# Reading a minibinder interface, one mutation at a time

The target is a TonB C-terminal domain-containing protein from Gemmatimonas, perhaps only one domain of it. TonB proteins are best known for passing inner-membrane energy to transporters in the outer membrane.

Target sequence: MAGALAACGDNNNFLSPATSENAIRSYSIWAITGTSAALPAAVQFSAQTTERPQILANGSVNFEVAFDITSDGKVRFMPARSFVPQPPAGAPTVGLTKSTSAFSAVSRAPDRGYTDDSTLVVSTNEVVLVRLSSSGCIYGEPYYGKAIVDSVIAAERRIVLRALINRNCGYRALSEGLPSN

The site is mostly loop. The target's A31 to L39 form one stretch and R52 to G59 another, with A41 and M78 on strands and F83 and V84 close by. Such a surface offers small greasy patches and many exposed backbone groups.

The binder is a 74-residue minibinder with three helices; helices 1 and 3 supply most of its contacts.

Starting design: MADGIRYLILKAQKLFLNEIKGSKTKEELEAAKRKYKRVLIWIAKLQNNPDDYEIVYEEADRNIESYEKVKEEN

Folding the sequences together gives this model.
Amino acid sequence: MAGALAACGDNNNFLSPATSENAIRSYSIWAITGTSAALPAAVQFSAQTTERPQILANGSVNFEVAFDITSDGKVRFMPARSFVPQPPAGAPTVGLTKSTSAFSAVSRAPDRGYTDDSTLVVSTNEVVLVRLSSSGCIYGEPYYGKAIVDSVIAAERRIVLRALINRNCGYRALSEGLPSN
Amino acid sequence: MADGIRYLILKAQKLFLNEIKGSKTKEELEAAKRKYKRVLIWIAKLQNNPDDYEIVYEEADRNIESYEKVKEEN
């Protein structure tokens, strides 16, 4: 099984049966500026964890996206490459793009249109689509997901967001439950 | 306008990682470790927040252990 033979759309479905149900998870994280270092300011979406930002021994960061709050109350998504522009092989990267659809209406992730080296600024209720390189899948397939900023608690500089990540290799469905694609 | 404490911690970690990679003797390695801890003490004092002290010190020990392991593997 060579990486050059990664599944393309011409075969009659090389997706392994899904083993992980899609579920919406809520995250509480704090703006990376102006808050205590004891508080998480980043997310590893592929692992579904919040993180206190750190430099790992291989020189990468321990997160996919860190977060900040702008002076006008919007949320800045800061991908790993904005902290380490030349990441080592295997370091988590994340592609980001905005969606024009409501969170519940996004049922399938696009396979292109993501950028991985630029911050993205969104208001509450705006939807961000993510493509995650840290899947660990045998053919290098990413995980795909959607995230939404539910609220910004200005007094605490805290951000509440929800995300659904399809953790089945090569799957792009973003509805809850066990996906078929 | 000064970088937030998390940015200063990340800078300190990048600097320490570079210094431990460049160390060629046990003396240089120990000097890099002492410098990293001294820098973290200065960073923690900037906030004067007990929660920041505890986390900074706890993470320093983990970082040192992890970074040394990778250096020995090289």
């Amino acid at each position: 099984m060579a990486g050059a033979l990664a599944a393309c759309g011409d075969n009659n479905n090389f997706l392994s049966p899904a083993t992980s149900e899609n579920a919406i998870r809520s995250y509480s994280i704090w703006a990376i500026t102006g808050t205590s270092a004891a508080l998480p300011a980043a997310v590893q979406f592929s692992a579904q964890t919040t993180e206190r930002p750190q430099i790992l021994a291989n020189g990468s960061v321990n997160f996919e996206v860190a977060f900040d709050i702008t002076s006008d109350g919007k949320v800045r998504f800061m991908p790993a490459r904005s902290f380490v522009p030349q990441p080592p092989a295997g370091a988590p990267t994340v592609g980001l793009t905005k969606s024009t659809s409501a969170f519940s209406a996004v049922s399938r992730a696009p396979d292109r249109g993501y950028t991985d080296d630029s911050t993205l600024v969104v208001s509450t209720n705006e939807v961000v689509l993510v493509r995650l390189s840290s899947s660990g899948c045998i053919y290098g397939e990413p995980y795909y997901g959607k995230a939404i900023v539910d609220s910004v608690i200005a007094a605490e500089r805290r951000i509440v967001l929800r995300a659904l990540i399809n953790r089945n290799c090569g799957y792009r469905a973003l509805s809850e439950g066990l996906p078929s694609n | 306008m000064a970088d937030g404490i998390r940015y200063l911690i990340l800078k300190a970690q990048k600097l320490f990682l570079n210094e431990i990679k460049g160390s060629k003797t046990k003396e240089e390695l120990e000097a890099a470790k002492r410098k990293y801890k001294r820098v973290l003490i200065w960073i923690a004092k900037l906030q004067n927040n007990p929660d920041d002290y505890e986390i900074v010190y706890e993470e320093a020990d983990r970082n040192i252990e992890s970074y040394e392991k990778v250096k020995e593997e090289n």

All structures here are modelled, and binding effects are judged in silico from a model's view of the interface, not measured. Each candidate is compared with the best design so far and replaces it only if predicted to bind better.

## V70A

Q: V70, on the binder's helix 3, packs on the target's A57. What happens when it shrinks to alanine?

A: The candidate is predicted to bind better, and V70A is carried forward. A70 only grazes A57, so contacts don't explain the gain. One possible reason is that alanine suits a helix better than valine does.

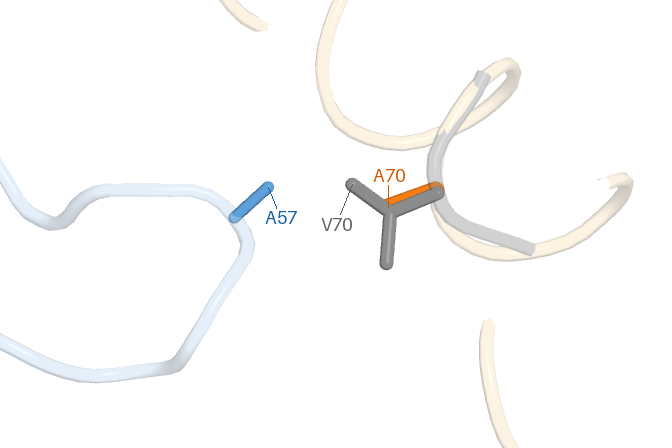
Close-up of V70A beside the target's A57, with the old side chain gray, the new one orange and target residues blue. Throughout, dashed lines are the polar contacts of just the one model drawn; some don't hold up in repeat predictions, and the text doesn't count them.

## I5V/K14P/D52S

Q: Three binder mutations come together. I5 lightly touches the target's A37; K14 packs on I55 and H-bonds to the backbone of F83; D52 H-bonds to S36 and packs on A38. Can the interface absorb all three?

A: This candidate is predicted to bind far worse, and the best design so far stays. The model finds no reliable placement, so new contacts can't be read. Proline tends to disrupt helices, which makes K14P a suspect, but the mutations aren't separated.

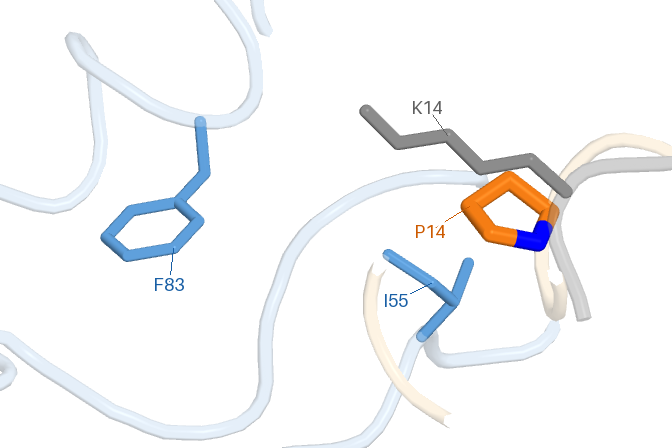
K14P laid onto the earlier design's pose, near the target's I55 and F83.

## R6M/Y7M/N63H

Q: On helix 1, R6 H-bonds to the T35 side chain and to the backbone of the target's A31, I32, T35, S36 and L39, while Y7 packs on I32, T33 and F83. On helix 3, N63 sits lightly against Q54 and I55. What do two methionines and a histidine do here?

A: They are predicted to bind far worse together, so none is kept. M6 still packs on I32, A37 and P53, but every H-bond from position 6 is gone. H63 gains one to the backbone of I55. Methionine's lack of charge probably matters at position 6, though the shares of blame are unknown.

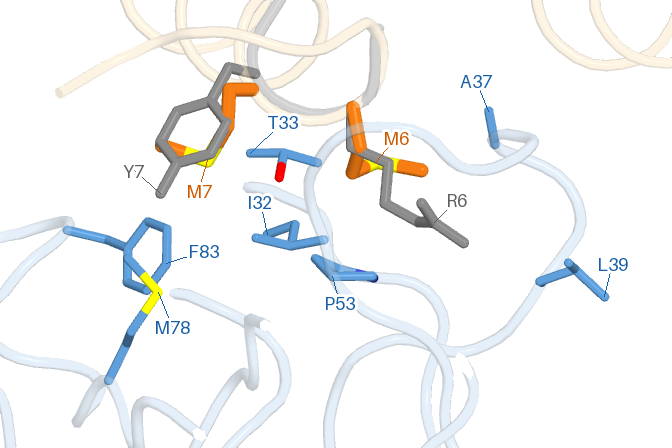
Close-up of R6M and Y7M, with target residues including I32, A37, P53 and F83.

## A44T

Q: A44, on the binder's helix 2, has no steady contact with the target. Does threonine change anything?

A: Hardly: the candidate is predicted to bind about as well as before, and A44 stays. T44 touches nothing steadily either. Small shifts elsewhere, such as E59 packing on the target's Q54 while Y67 leaves L56, bring no clear net effect.

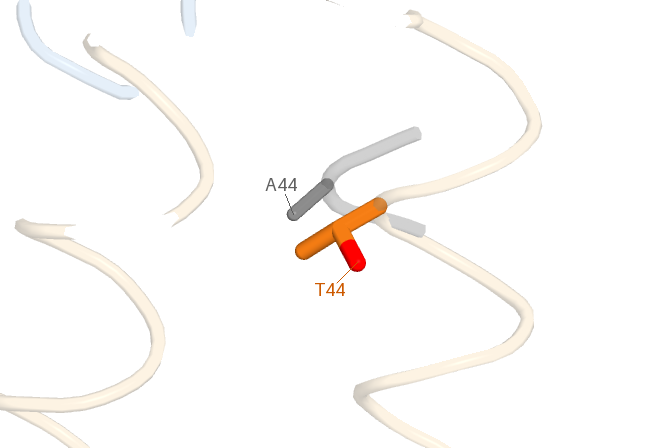
Close-up of A44T, with no target residue near enough to be drawn.

## R6N

Q: R6 returns, now alone. Asparagine is polar too, but shorter and uncharged. Can it stand in for an arginine that bonds along the target's A31 to L39 loop?

A: The prediction is far worse binding, and R6 stays. The model no longer settles on a docked arrangement. Asparagine probably lacks the reach and charge to serve so many partners.

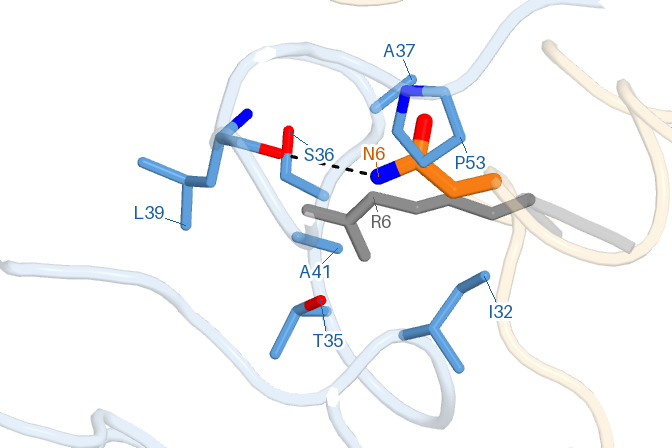
Close-up of R6N, with target residues including I32, T35, S36, L39 and P53.

## I5V/Q13M/V56Y

Q: Q13, on helix 1, H-bonds to the target's Q54 and to the backbone of I55, packing on both. I5 and V56 each lightly touch A37. What if all three change?

A: The trio is predicted to bind far worse and is dropped. No dependable pose emerges. Methionine can't replace the H-bonds of glutamine's amide, a plausible cause, but I5V and V56Y may contribute.

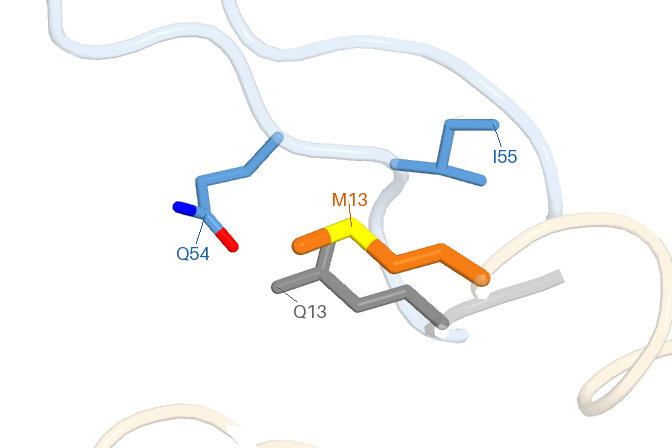
Close-up of Q13M near the target's Q54 and I55.

## R6L

Q: Leucine at position 6 is greasy, and R6 does pack on the target's I32, T35, A37, A41 and P53 as well as H-bonding. Is the packing enough?

A: Apparently not, since this candidate is predicted to bind far worse and R6 remains. The modelled docking becomes uncertain. Leucine offers no polar group to the loop's backbone, which probably costs more than its greasiness returns.

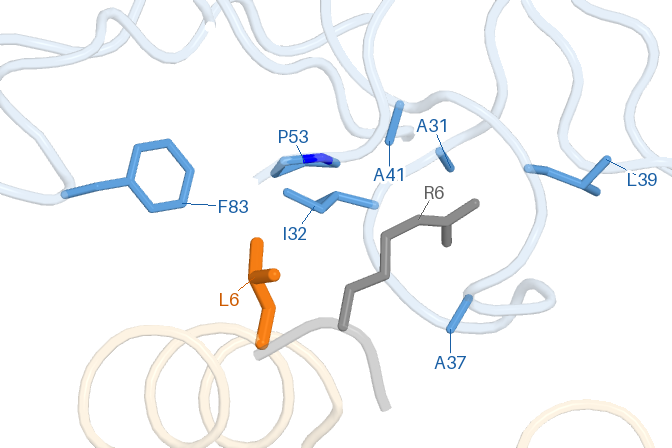
Close-up of R6L, with target residues including I32, A37, L39, A41 and P53.

## L10Y

Q: L10, on helix 1, packs on the target's P53, Q54, I55 and F83. How does a larger, aromatic tyrosine fare?

A: It is predicted to bind far worse, so L10 is retained. The model can't place the candidate with any certainty. Tyrosine's extra bulk and hydroxyl may not suit a spot that leucine fills.

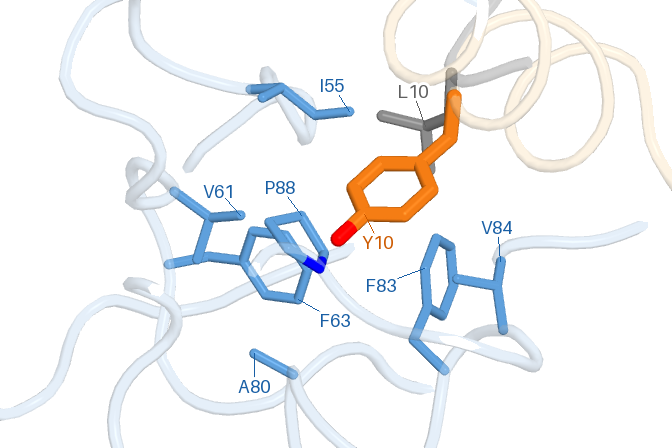
Close-up of L10Y, with target residues including I55, F83 and V84.

## D3L

Q: D3 lies in the loop before helix 1 and lightly touches the target's T33. Does swapping its charge for a greasy side chain matter?

A: Very little: predicted binding is about the same, and D3 stays. L3 makes no steady contact. The old touch was slight, so there was probably little to lose.

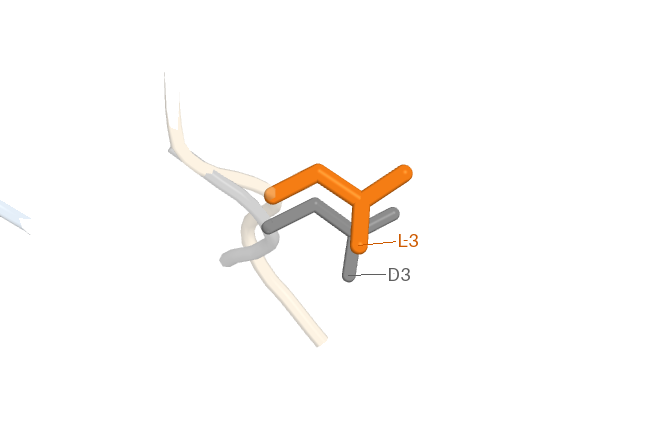
Close-up of D3L, with no target residue near enough to be drawn.

## Y67S

Q: Y67, on helix 3, packs on the target's I55, L56 and A57 and H-bonds to the backbone of I55. Serine keeps a hydroxyl but loses the ring. Is the hydroxyl sufficient?

A: The candidate is predicted to bind far worse, and Y67 is kept. Its pose is no longer trustworthy. Serine is probably too small to replace the ring's packing.

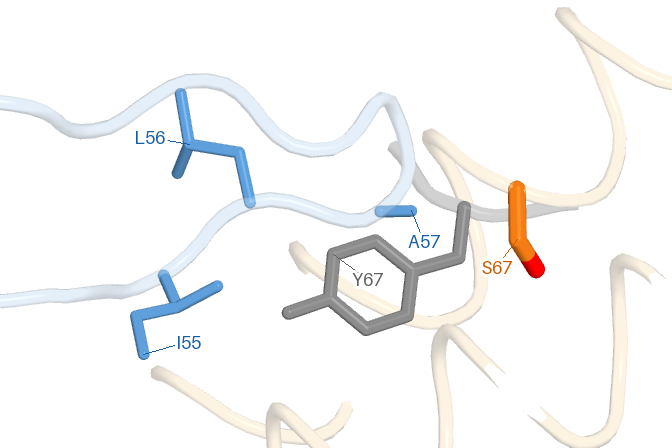
Close-up of Y67S near the target's I55, L56 and A57.

## K14Y

Q: K14 appears again, this time alone. It packs on the target's I55 and H-bonds to the backbone of F83. What does a tyrosine do in its place?

A: It is predicted to bind about equally well, so K14 stays. Y14 keeps I55, adds packing on V84 and P85, and H-bonds to the backbone of Q86 instead of F83. Y67 loses its packing on L56. One set of contacts seems to pay for the other.

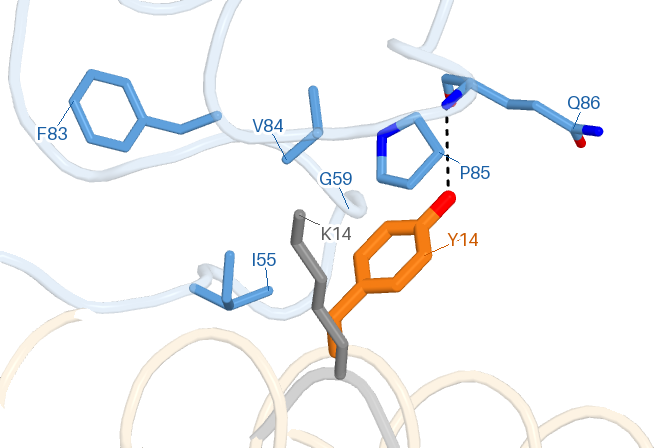
Close-up of K14Y, with target residues including I55, F83, V84, P85 and Q86.

## S66N

Q: S66, on helix 3, lightly touches the target's A57. Can a somewhat larger polar residue do more?

A: No real change is predicted, and S66 stays. N66 touches A57 just as lightly, which fits the flat result.

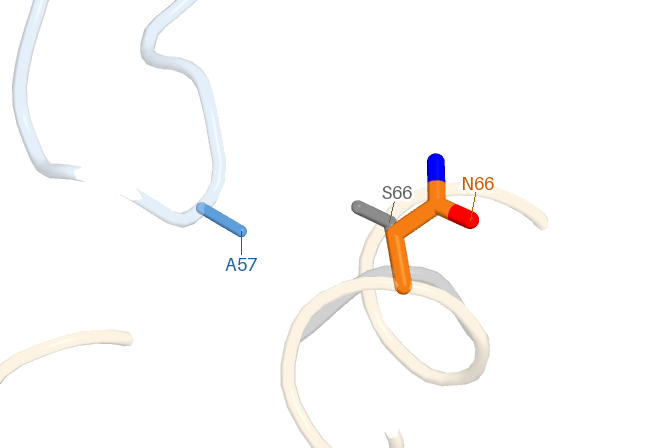
Close-up of S66N near the target's A57.

## R6K

Q: Lysine keeps the positive charge at position 6. Is charge all that the target's loop asks of R6?

A: The candidate is predicted to bind worse, though not drastically, and R6 stays. K6 still H-bonds to T35 and to the backbone of T35, S36 and L39, but loses the backbone of A31 and I32 and the packing on P53. Lysine's single amine probably serves fewer partners than arginine's larger charged group.

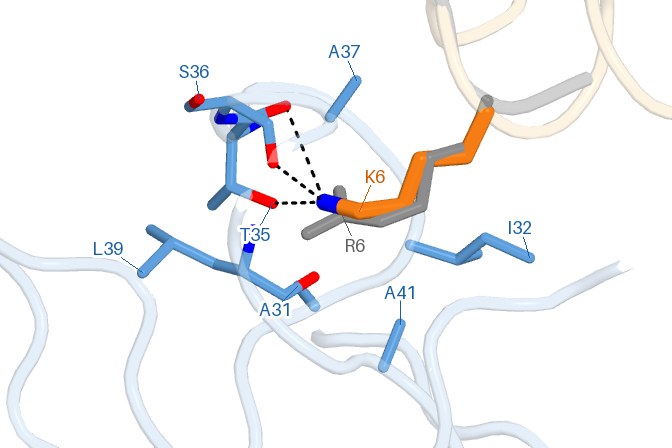
Close-up of R6K, with target residues including A31, I32, T35, S36 and L39.

## Q13W

Q: Q13 is now tested alone, with tryptophan replacing the residue that H-bonds to the target's Q54 and the backbone of I55. Does a big aromatic ring compensate?

A: Far worse binding is predicted, so Q13 stays. The model offers no firm pose. Tryptophan lacks glutamine's amide and is much bulkier, and either could be the trouble.

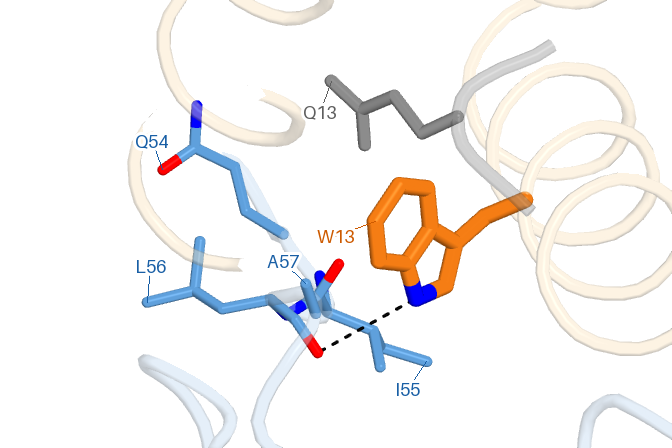
Close-up of Q13W near the target's Q54, I55, L56 and A57.

## A2I/N49Y/I55Y

Q: A2 and N49 are loop residues with no steady contact, while I55 of the binder's helix 3 packs on the target's A38. What do one isoleucine and two tyrosines bring?

A: Together they are predicted to bind better, and all three are carried forward. Y55 packs on A37, A38 and R52 and H-bonds to Q54; Y49 packs on T35 and S36; I2 just reaches T33. Q47 also H-bonds to the backbone of T35. The tyrosines' added contacts are the likely source, but no single mutation can claim the gain.

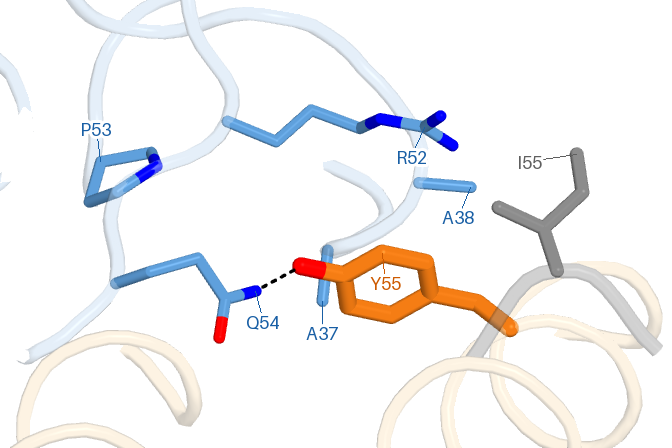
Close-up of I55Y, with the target's A37, A38, R52, P53 and Q54.

## R6K/I20V/N63Q

Q: In this new background, R6 keeps its H-bonds along the target's loop, N63 H-bonds to Q54, and I20 touches nothing steadily. What does the combination do?

A: It is predicted to bind far worse, and the best design so far stays. K6 again loses the backbone of A31 and I32, and Q47 loses T35. Yet Q63 keeps the bond to Q54 and V20 still touches nothing, so the contacts don't fully explain so large a drop.

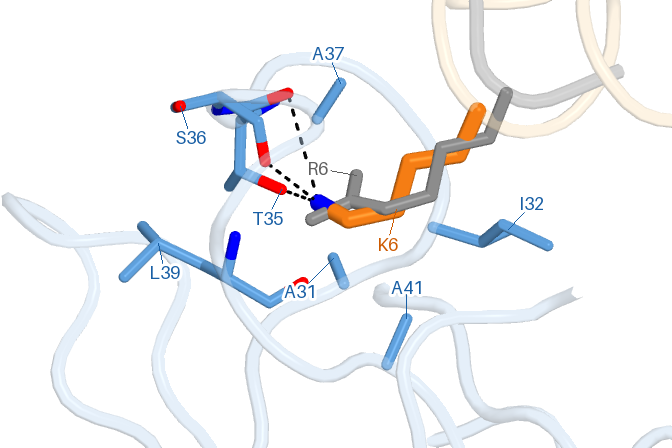
Close-up of R6K in the triple mutant, with target residues including A31, I32, T35, S36 and L39.

## R6Y/K14L/Y49N

Q: R6 becomes aromatic, K14 loses its charge, and Y49, which packs on the target's T35 and S36, returns to asparagine. Does the interface hold?

A: The candidate is predicted to bind far worse, and none of it is kept. Y6 packs much as R6 did but H-bonds only to the backbone of A37 and L39. L14 and N49 make only faint contacts. Lost polar contacts probably hurt, with the shares unresolved.

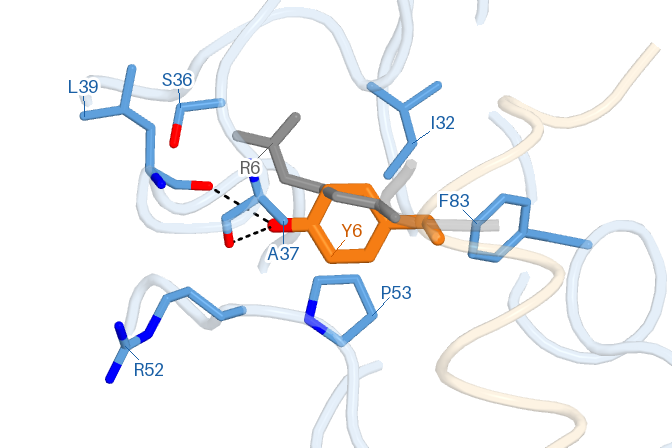
Close-up of R6Y, with target residues including I32, A37, L39 and P53.

## R6K alone

Q: Here is lysine at position 6 once more, without companions, in the newer background. Does the surrounding change alter its effect on the target's loop?

A: It is again predicted to bind worse, and R6 stays. K6 loses the same backbone bonds to A31 and I32, while Y49 gains one to T35 and Q47 loses one there. The milder drop suggests that I20V, N63Q or both added to the triple mutant's loss.

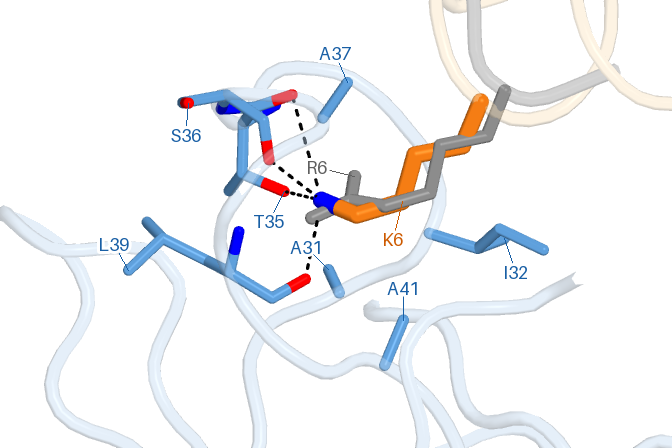
Close-up of R6K alone, with target residues including A31, I32, T35, S36 and L39.

## The final design

The overall best carries V70A and A2I/N49Y/I55Y, and is predicted to bind far better than the starting design.

Final sequence: MIDGIRYLILKAQKLFLNEIKGSKTKEELEAAKRKYKRVLIWIAKLQNYPDDYEYVYEEADRNIESYEKAKEEN

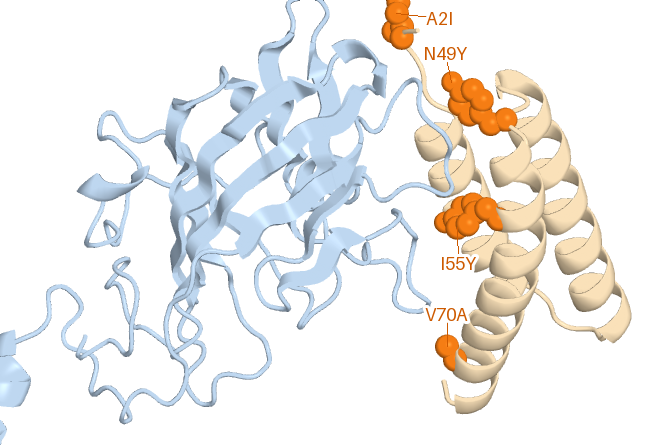
The whole final complex, target pale blue and binder pale orange, with side chains that differ from the start as orange spheres.

## What this target wants from a binder

The predictions favor a polar, many-handed anchor on the target's A31 to L39 loop. Arginine at position 6 fills that role: lysine alone is worse, asparagine and leucine alone far worse, and methionine and tyrosine fail in combinations.

Around the target's Q54 and I55, they favor glutamine at 13, leucine at 10 and tyrosine at 67. Avoid tryptophan at 13, tyrosine at 10 and serine at 67. Position 14 accepts lysine or tyrosine; proline and leucine appear only in failed groups, so their own effects remain open.

Tyrosines at 49 and 55 look useful beside the target's T35 to A38 and R52, though they arrived with A2I. At 70, small alanine is favored over valine. The single changes tried at 3, 44 and 66, where contact is faint or absent, make little difference. The broad lesson is to match the loop's backbone with polar side chains, and not to expect greasiness or bulk alone to replace them.